Swapping nanobody side chains against a Helicobacter phage protein

The starting design is a 119-residue nanobody that finds no settled position on its target, a GemA/Gp16 family phage protein from Helicobacter, or possibly one domain of it. All structures and outcomes here are model predictions, untested by experiment.

Target: MKTIKANRKSLLCIIHTHPQYKTIKENNAWESWLLVRYGVESCKALCDDELREVIGIFNGHISDRDFVKREHRGEMISGSQERKIAALLALLGWGDGAYCKFVKRQIGDLKLPHTLSKSEATCVITGLQKIVGER

Starting nanobody: QVQLQESGGGLVQAGGSLRLSCAASGSISSFNALGWYRQAPGKLRELVAAIASDGYTLYADSVKGRFTISRDNAKNTVYLQMNSLKAEDTAVYYCNAVRGSYDGGDDYWGQGTQVTVSS

Here is the predicted structure of the unmutated complex.
């Protein structure tokens, strides 16, 4: 779903200047809004596709009701997600160095798989699946 | 603490032009987003235009083609050039600046400048 072709800084500008964001921020509800929908307290933990989803929700192009049911970032990675990351890394032939570069680029932080939140793991898995599919 | 001061508002006839300025007390180069909002009496405040640190601009549909946002980092000033003004553009215009890159961080507002468009 790529309805907005903008780099990360532009996506953040769109979000921060959106009237929906300003209303949420003025009510001191931005962190709660993120926690309910993504399980995170900051947009820093969202990948670019998730930032586009936020914009889609704000613009009414994506149903907000569907996102309330998503797994929260506050929960830690599941064993199933961890095994899926390991399988994808094995398919790619990636060692720790390639993983570290990828995860730093993907989520903005260097984390071992077992320290990822569920939301972070979803973002990492999606990114790895995309790379596997391009091979 | 950054202070924002708008100027350039006033009374203008429909079809006319105004240029709003927003002077910041500190460097605007450090802000992720700078913008202009407006609020008419009895209405919600709405976004007019915004400019990102990388130069990306966005405009409300109602002002596209008529208004242009720009910035001058050397003068720490944000501008809104308003052409082909209409009565519905009548509002108090507010400058807004966002410092933080992820969650907005510090969010600064000016005191506002009145724009009145007479028919």
């Amino acid at each position: 779903m790529k309805t907005i072709k903008a780099n990360r800084k532009s996506l953040l500008c769109i979000i921060h200047t959106h009237p929906q964001y300003k209303t949420i921020k003025e009510n001191n509800a931005w962190e709660s809004w993120l926690l309910v929908r993504y399980g995170v307290e900051s947009c820093k933990a969202l990948c670019d596709d998730e930032l586009r989803e936020v914009i889609g929700i704000f613009n009414g192009h994506i149903s907000d009701r569907d996102f309330v049911k998503r797994e929260h970032r506050g929960e830690m990675i599941s064993g199933s997600q961890e095994r899926k990351i390991a399988a994808l890394l094995a398919l790619l032939g990636w060692g720790d160095g390639a993983y570290c570069k990828f995860v730093k680029r993907q989520i903005g932080d260097l984390k071992l798989p077992h320290t990822l939140s569920k939301s972070e793991a979803t973002c990492v898995i999606t990114g790895l699946q995309k790379i596997v599919g391009e091979r | 603490q950054v202070q924002l001061q708008e100027s350039g508002g006033g009374l203008v006839q429909a079809g006319g032009s105004l240029r709003l300025s927003c002077a910041a007390s500190g460097s605007i180069s450090s802000f992720n987003a700078l913008g202009w909002y407006r609020q008419a009496p009895g209405k919600l405040r709405e976004l007019v235009a915004a400019i990102a640190s990388d130069g990306y601009t966005l405009y409300a549909d109602s002002v596209k083609g008529r208004f242009t946002i720009s910035r001058d980092n050397a003068k720490n000033t944000v501008y809104l050039q308003m052409n082909s003004l209409k009565a519905e553009d009548t509002a108090v215009y507010y400058c807004n600046a966002v410092r933080g890159s992820y969650d907005g961080g510090d969010d600064y507002w000016g005191q506002g400048t009145q724009v009145t468009v007479s028919s």

Numbering runs sequentially along each chain, without antibody conventions. Every swap is in the nanobody, and each mutant is compared with its parent, the best design so far.

The first mutant pairs Y56F in CDR2 with D107G in CDR3, neither position having assignable contacts. The predicted outcome is a loss of affinity. Removing a hydroxyl and a charge leaves the pose unresolved, so no contact explains this.

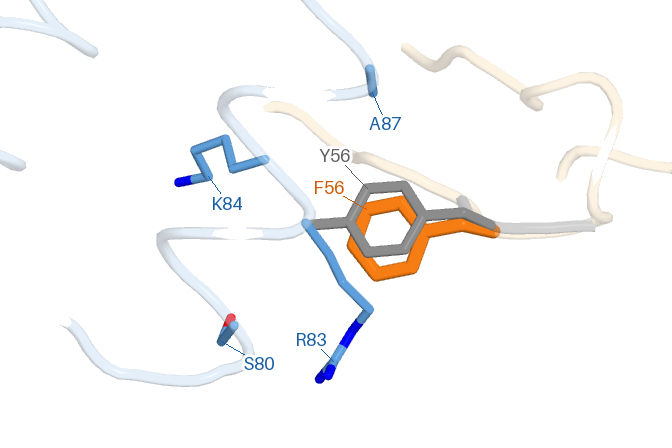
Y56F near target S80, R83, K84 and A87, with the parent overlaid on the new pose; old side chains are gray, new ones orange and target residues blue. These views use one predicted model apiece and draw its polar contacts as dashes; some don't hold up in repeat predictions, and the text doesn't count them.

G100A and S101G change neighbouring CDR3 residues, both without known partners. The modelled grip loosens. The pair shifts a flexible glycine one place along the loop, and the nanobody remains unplaced.

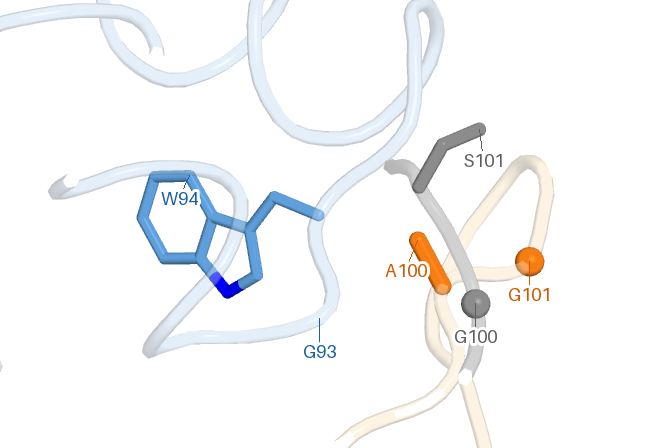
G100A and S101G near target G93 and W94, with the parent overlaid on the new pose.

G100Y puts a large aromatic ring at the same unplaced glycine. This mutant is predicted to bind more weakly than the parent. Bulk may constrain the loop, but there is no reliable pose to check.

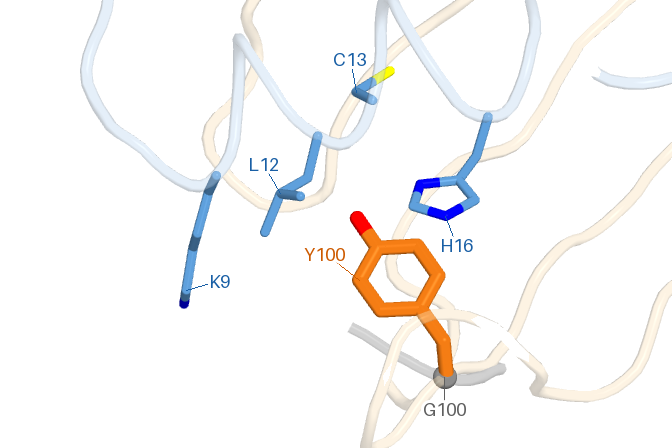
G100Y with target K9, L12, C13 and H16.

Y102A and G104Q remove a ring and add an amide in CDR3, where contacts are still undefined. With both in place, expected affinity is lower. No interface emerges, and their effects cannot be separated.

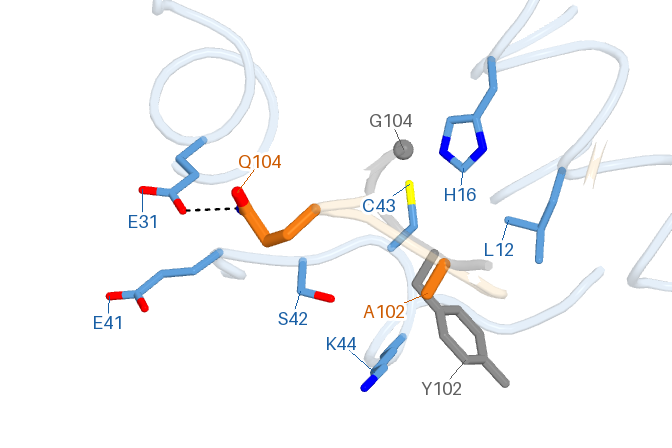
Y102A and G104Q with target L12, H16, E31 and E41 to K44.

S53T in CDR2 comes with Y102S in CDR3, again without known partners. The prediction is a loss of affinity. The pose stays uncertain; losing the tyrosine is a possible cause shared with the previous mutant.

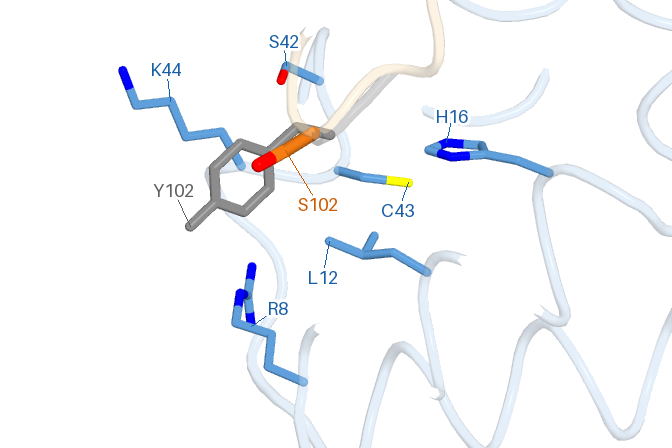
Y102S with target R8, L12, H16 and S42 to K44.

D54N neutralizes a CDR2 aspartate and G105E adds an acid to CDR3, neither site having defined contacts. The computed grip tightens, and this becomes the parent. A pose now emerges: nanobody N54 hydrogen-bonds to target N7 and lies against target K9, while nanobody E105 only grazes target K25. The amide's contacts suggest it suits this polar patch, though either swap could be responsible.

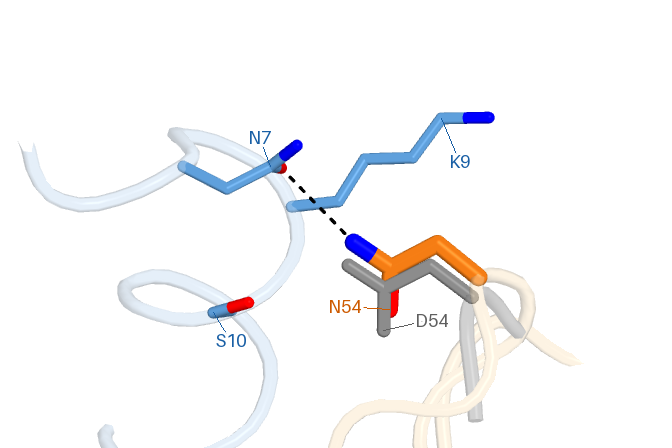
D54N with target N7, K9 and S10.

Next come A52Y and Y102K. In CDR2, A52 rests on target C13; in CDR3, Y102 lies against target L12, C43 and K44, its backbone bonding to target H16. The mutant is predicted to be a much weaker binder, and the pose is lost. Tyrosine may crowd the cysteine, or lysine may be repelled by target K44.

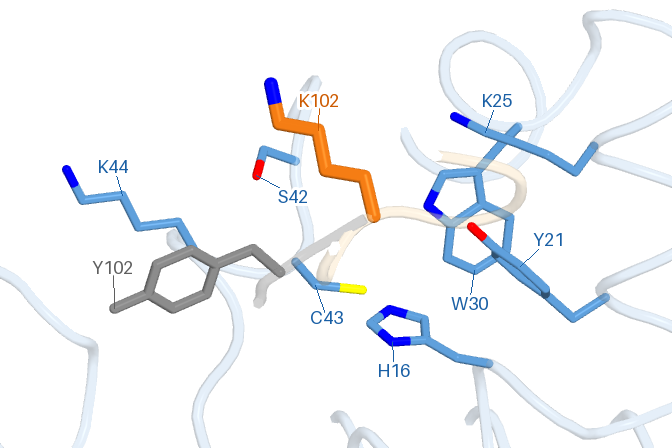
Y102K overlaid on the parent's pose, with target H16, Y21, K25, W30 and S42 to K44.

V98Q replaces a CDR3 valine that leans on target H16. With glutamine there, expected affinity is lower. It still touches the histidine, but nanobody N32 and the G104 backbone lose their hydrogen bonds to that residue, and nanobody A33 leaves target C13. The longer, polar side chain probably disturbs its neighbours' fit.

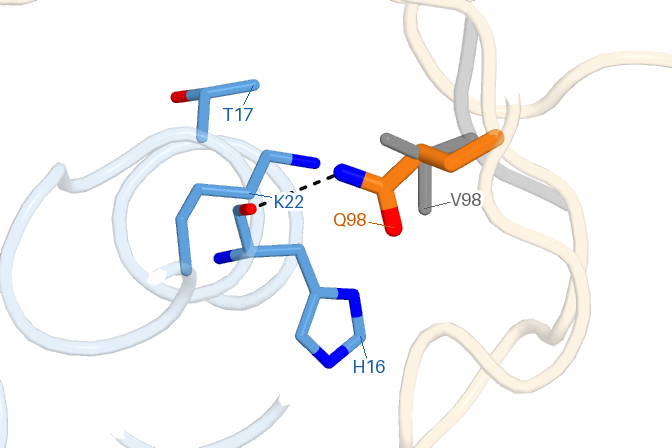
V98Q with target H16, T17 and K22.

Y56M is paired with S101G. Nanobody Y56 sits against target S10 and I14, while nanobody S101 just brushes target L12 and H16. The predicted outcome is a gain of affinity, and both swaps carry forward. Methionine keeps the tyrosine's partners and adds target C13; glycine's contacts remain marginal. A flexible, nonpolar chain may follow this helix better than a ring, but neither swap is tested alone.

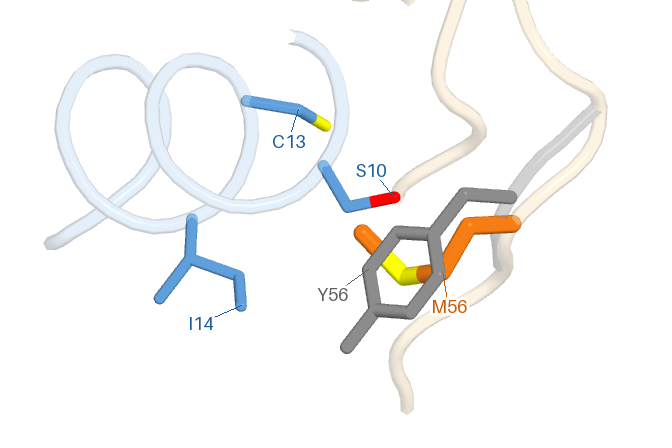
Y56M with target S10, C13 and I14.

N54I replaces the CDR2 asparagine, which now lies against target K9 and hydrogen-bonds to target S10. The modelled grip loosens sharply. Isoleucine touches both residues, but its side chain cannot hydrogen-bond, suggesting that packing alone is insufficient here.

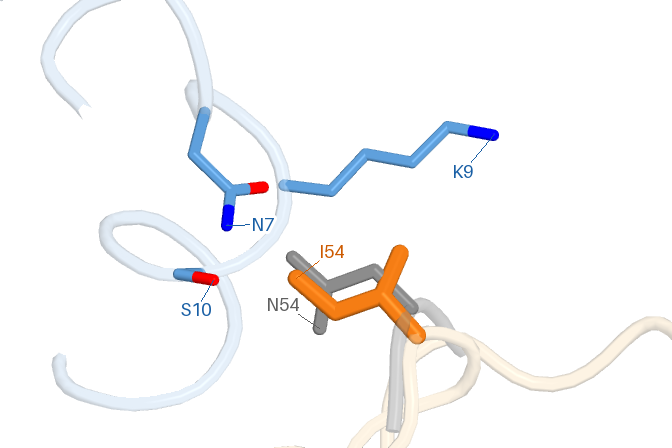
N54I with target N7, K9 and S10.

A52S and D107S alter the alanine on target C13 and the CDR3 aspartate that forms a salt bridge with target K22. This mutant is predicted to bind far more weakly, with no dependable pose. Serine cannot supply the charge pairing, and it also makes the small contact at 52 polar; either could matter.

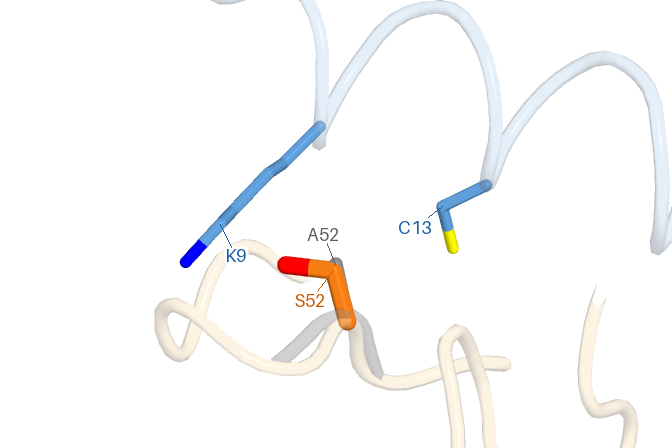
A52S overlaid on the parent's pose, with target K9 and C13.

N96W replaces an asparagine at the base of CDR3 that hydrogen-bonds to target K22. With tryptophan there, expected affinity is much lower. The nanobody loses its placement, plausibly because the bulky ring removes the lysine's acceptor and crowds the site.

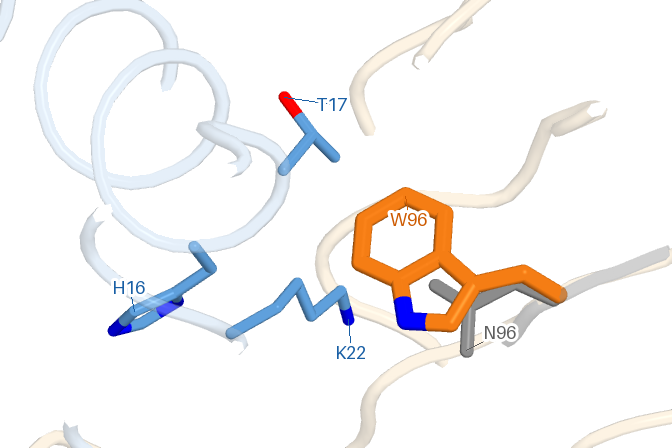
N96W overlaid on the parent's pose, with target H16, T17 and K22.

Y102F and D103P change adjacent CDR3 residues. Y102 has the partners described above, while D103 hydrogen-bonds to target Y21, W30, S42 and the C43 backbone. The prediction is a large loss of affinity, and no stable pose remains. Proline removes the carboxylate and restricts the backbone, making it the likelier cause, though the missing tyrosine hydroxyl may contribute.

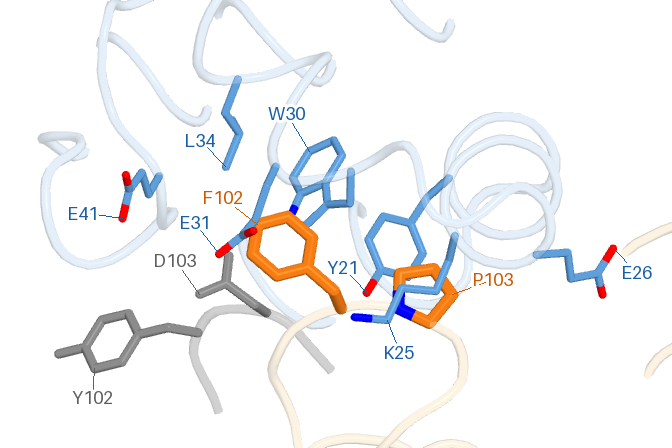
Y102F and D103P overlaid on the parent's pose, with target Y21, K25, E26, W30, E31, L34 and E41.

G100S adds a small polar side chain to a CDR3 glycine that scarcely reaches target H16. The computed grip tightens greatly, giving a new parent. The pose shifts: nanobody S100 meets target K44, the nanobody G101 backbone bonds to target S42, and nanobody N32 settles against target L12 and H16. Nanobody Y37 and A50 let go of target T17, and nanobody M56 leaves target I14. Serine probably favors a loop shape that seats better. Tyrosine and the paired alanine brought no such gain in the starting design, so merely replacing glycine may not suffice.

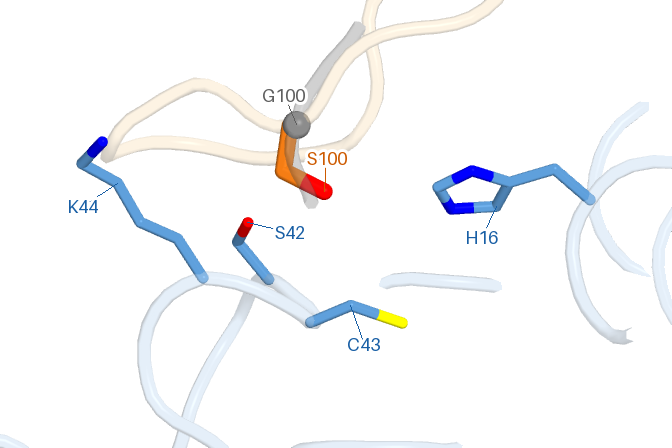
G100S with target H16, S42, C43 and K44, with the parent overlaid on the new pose.

D107F replaces the CDR3 aspartate, which now pairs with target K22, hydrogen-bonds to target Y21 and lies against target K25. The mutant is predicted to be a far weaker binder, and its pose becomes uncertain. An acid likely suits this lysine-rich spot, consistent with the losses in the pairs containing glycine or serine here.

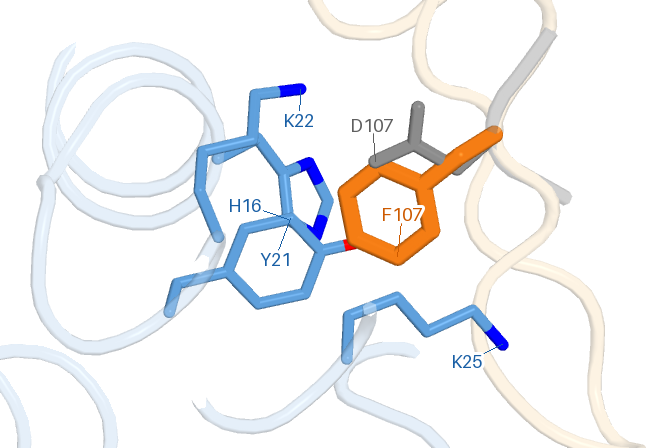
D107F overlaid on the parent's pose, with target H16, Y21, K22 and K25.

A33E changes a CDR1 alanine that rests on target C13. With glutamate there, expected affinity is much lower. The pose is lost, probably because a long, charged side chain fits poorly where a methyl group sat.

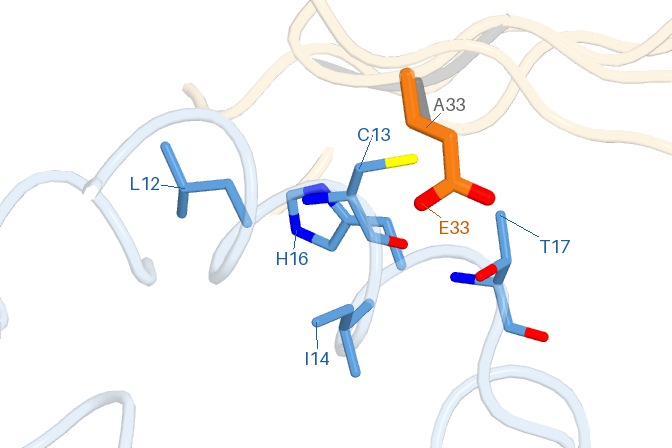
A33E overlaid on the parent's pose, with target L12, C13, I14, H16 and T17.

The best design is therefore the G100S mutant, which also carries D54N, Y56M, S101G and G105E. It has a well-defined modelled interface and is predicted to bind far better than the start.

Final nanobody: QVQLQESGGGLVQAGGSLRLSCAASGSISSFNALGWYRQAPGKLRELVAAIASNGMTLYADSVKGRFTISRDNAKNTVYLQMNSLKAEDTAVYYCNAVRSGYDGEDDYWGQGTQVTVSS

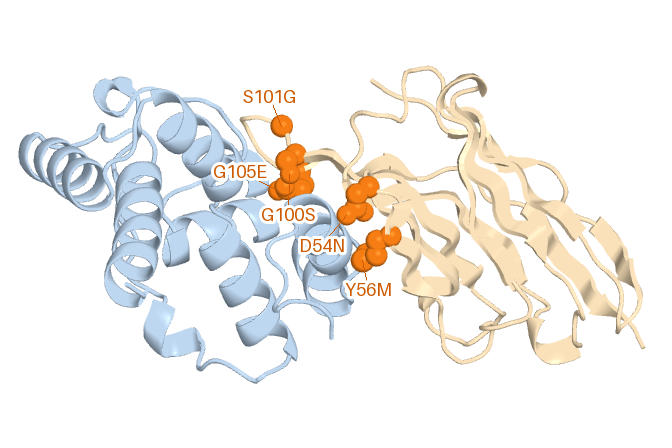
The final complex, with the target pale blue, the nanobody pale orange and side chains that differ from the start as orange spheres.

Along the target helix bearing C13, the predictions favor small, nonpolar residues at nanobody positions 33 and 52, with methionine at 56. Nanobody 54 wants a hydrogen-bonding amide for target N7 and S10. Target H16 is held by nanobody N32 and a compact valine at 98. Target K22 wants polar partners: asparagine at nanobody 96 and an acid at 107. The framework adds packing there through Y37 and W109, plus a salt bridge from its R45 to target E26.

In CDR3, the favored arrangement is serine, glycine and tyrosine at 100 to 102, against target S42 and K44. Nanobody E105, initially peripheral, ends up hydrogen-bonding to target H16, W30 and the C43 backbone, although its contribution is never isolated. It lies near target E31, and nanobody D103 near target E41, so some charge repulsion may remain.

The predictions argue against bulk or charge beside target C13, a long polar chain at nanobody 98, and hydrophobic replacements at nanobody 54, 96 or 107. They also counsel caution about replacing nanobody Y102 or putting proline at 103, though that evidence comes only from paired swaps.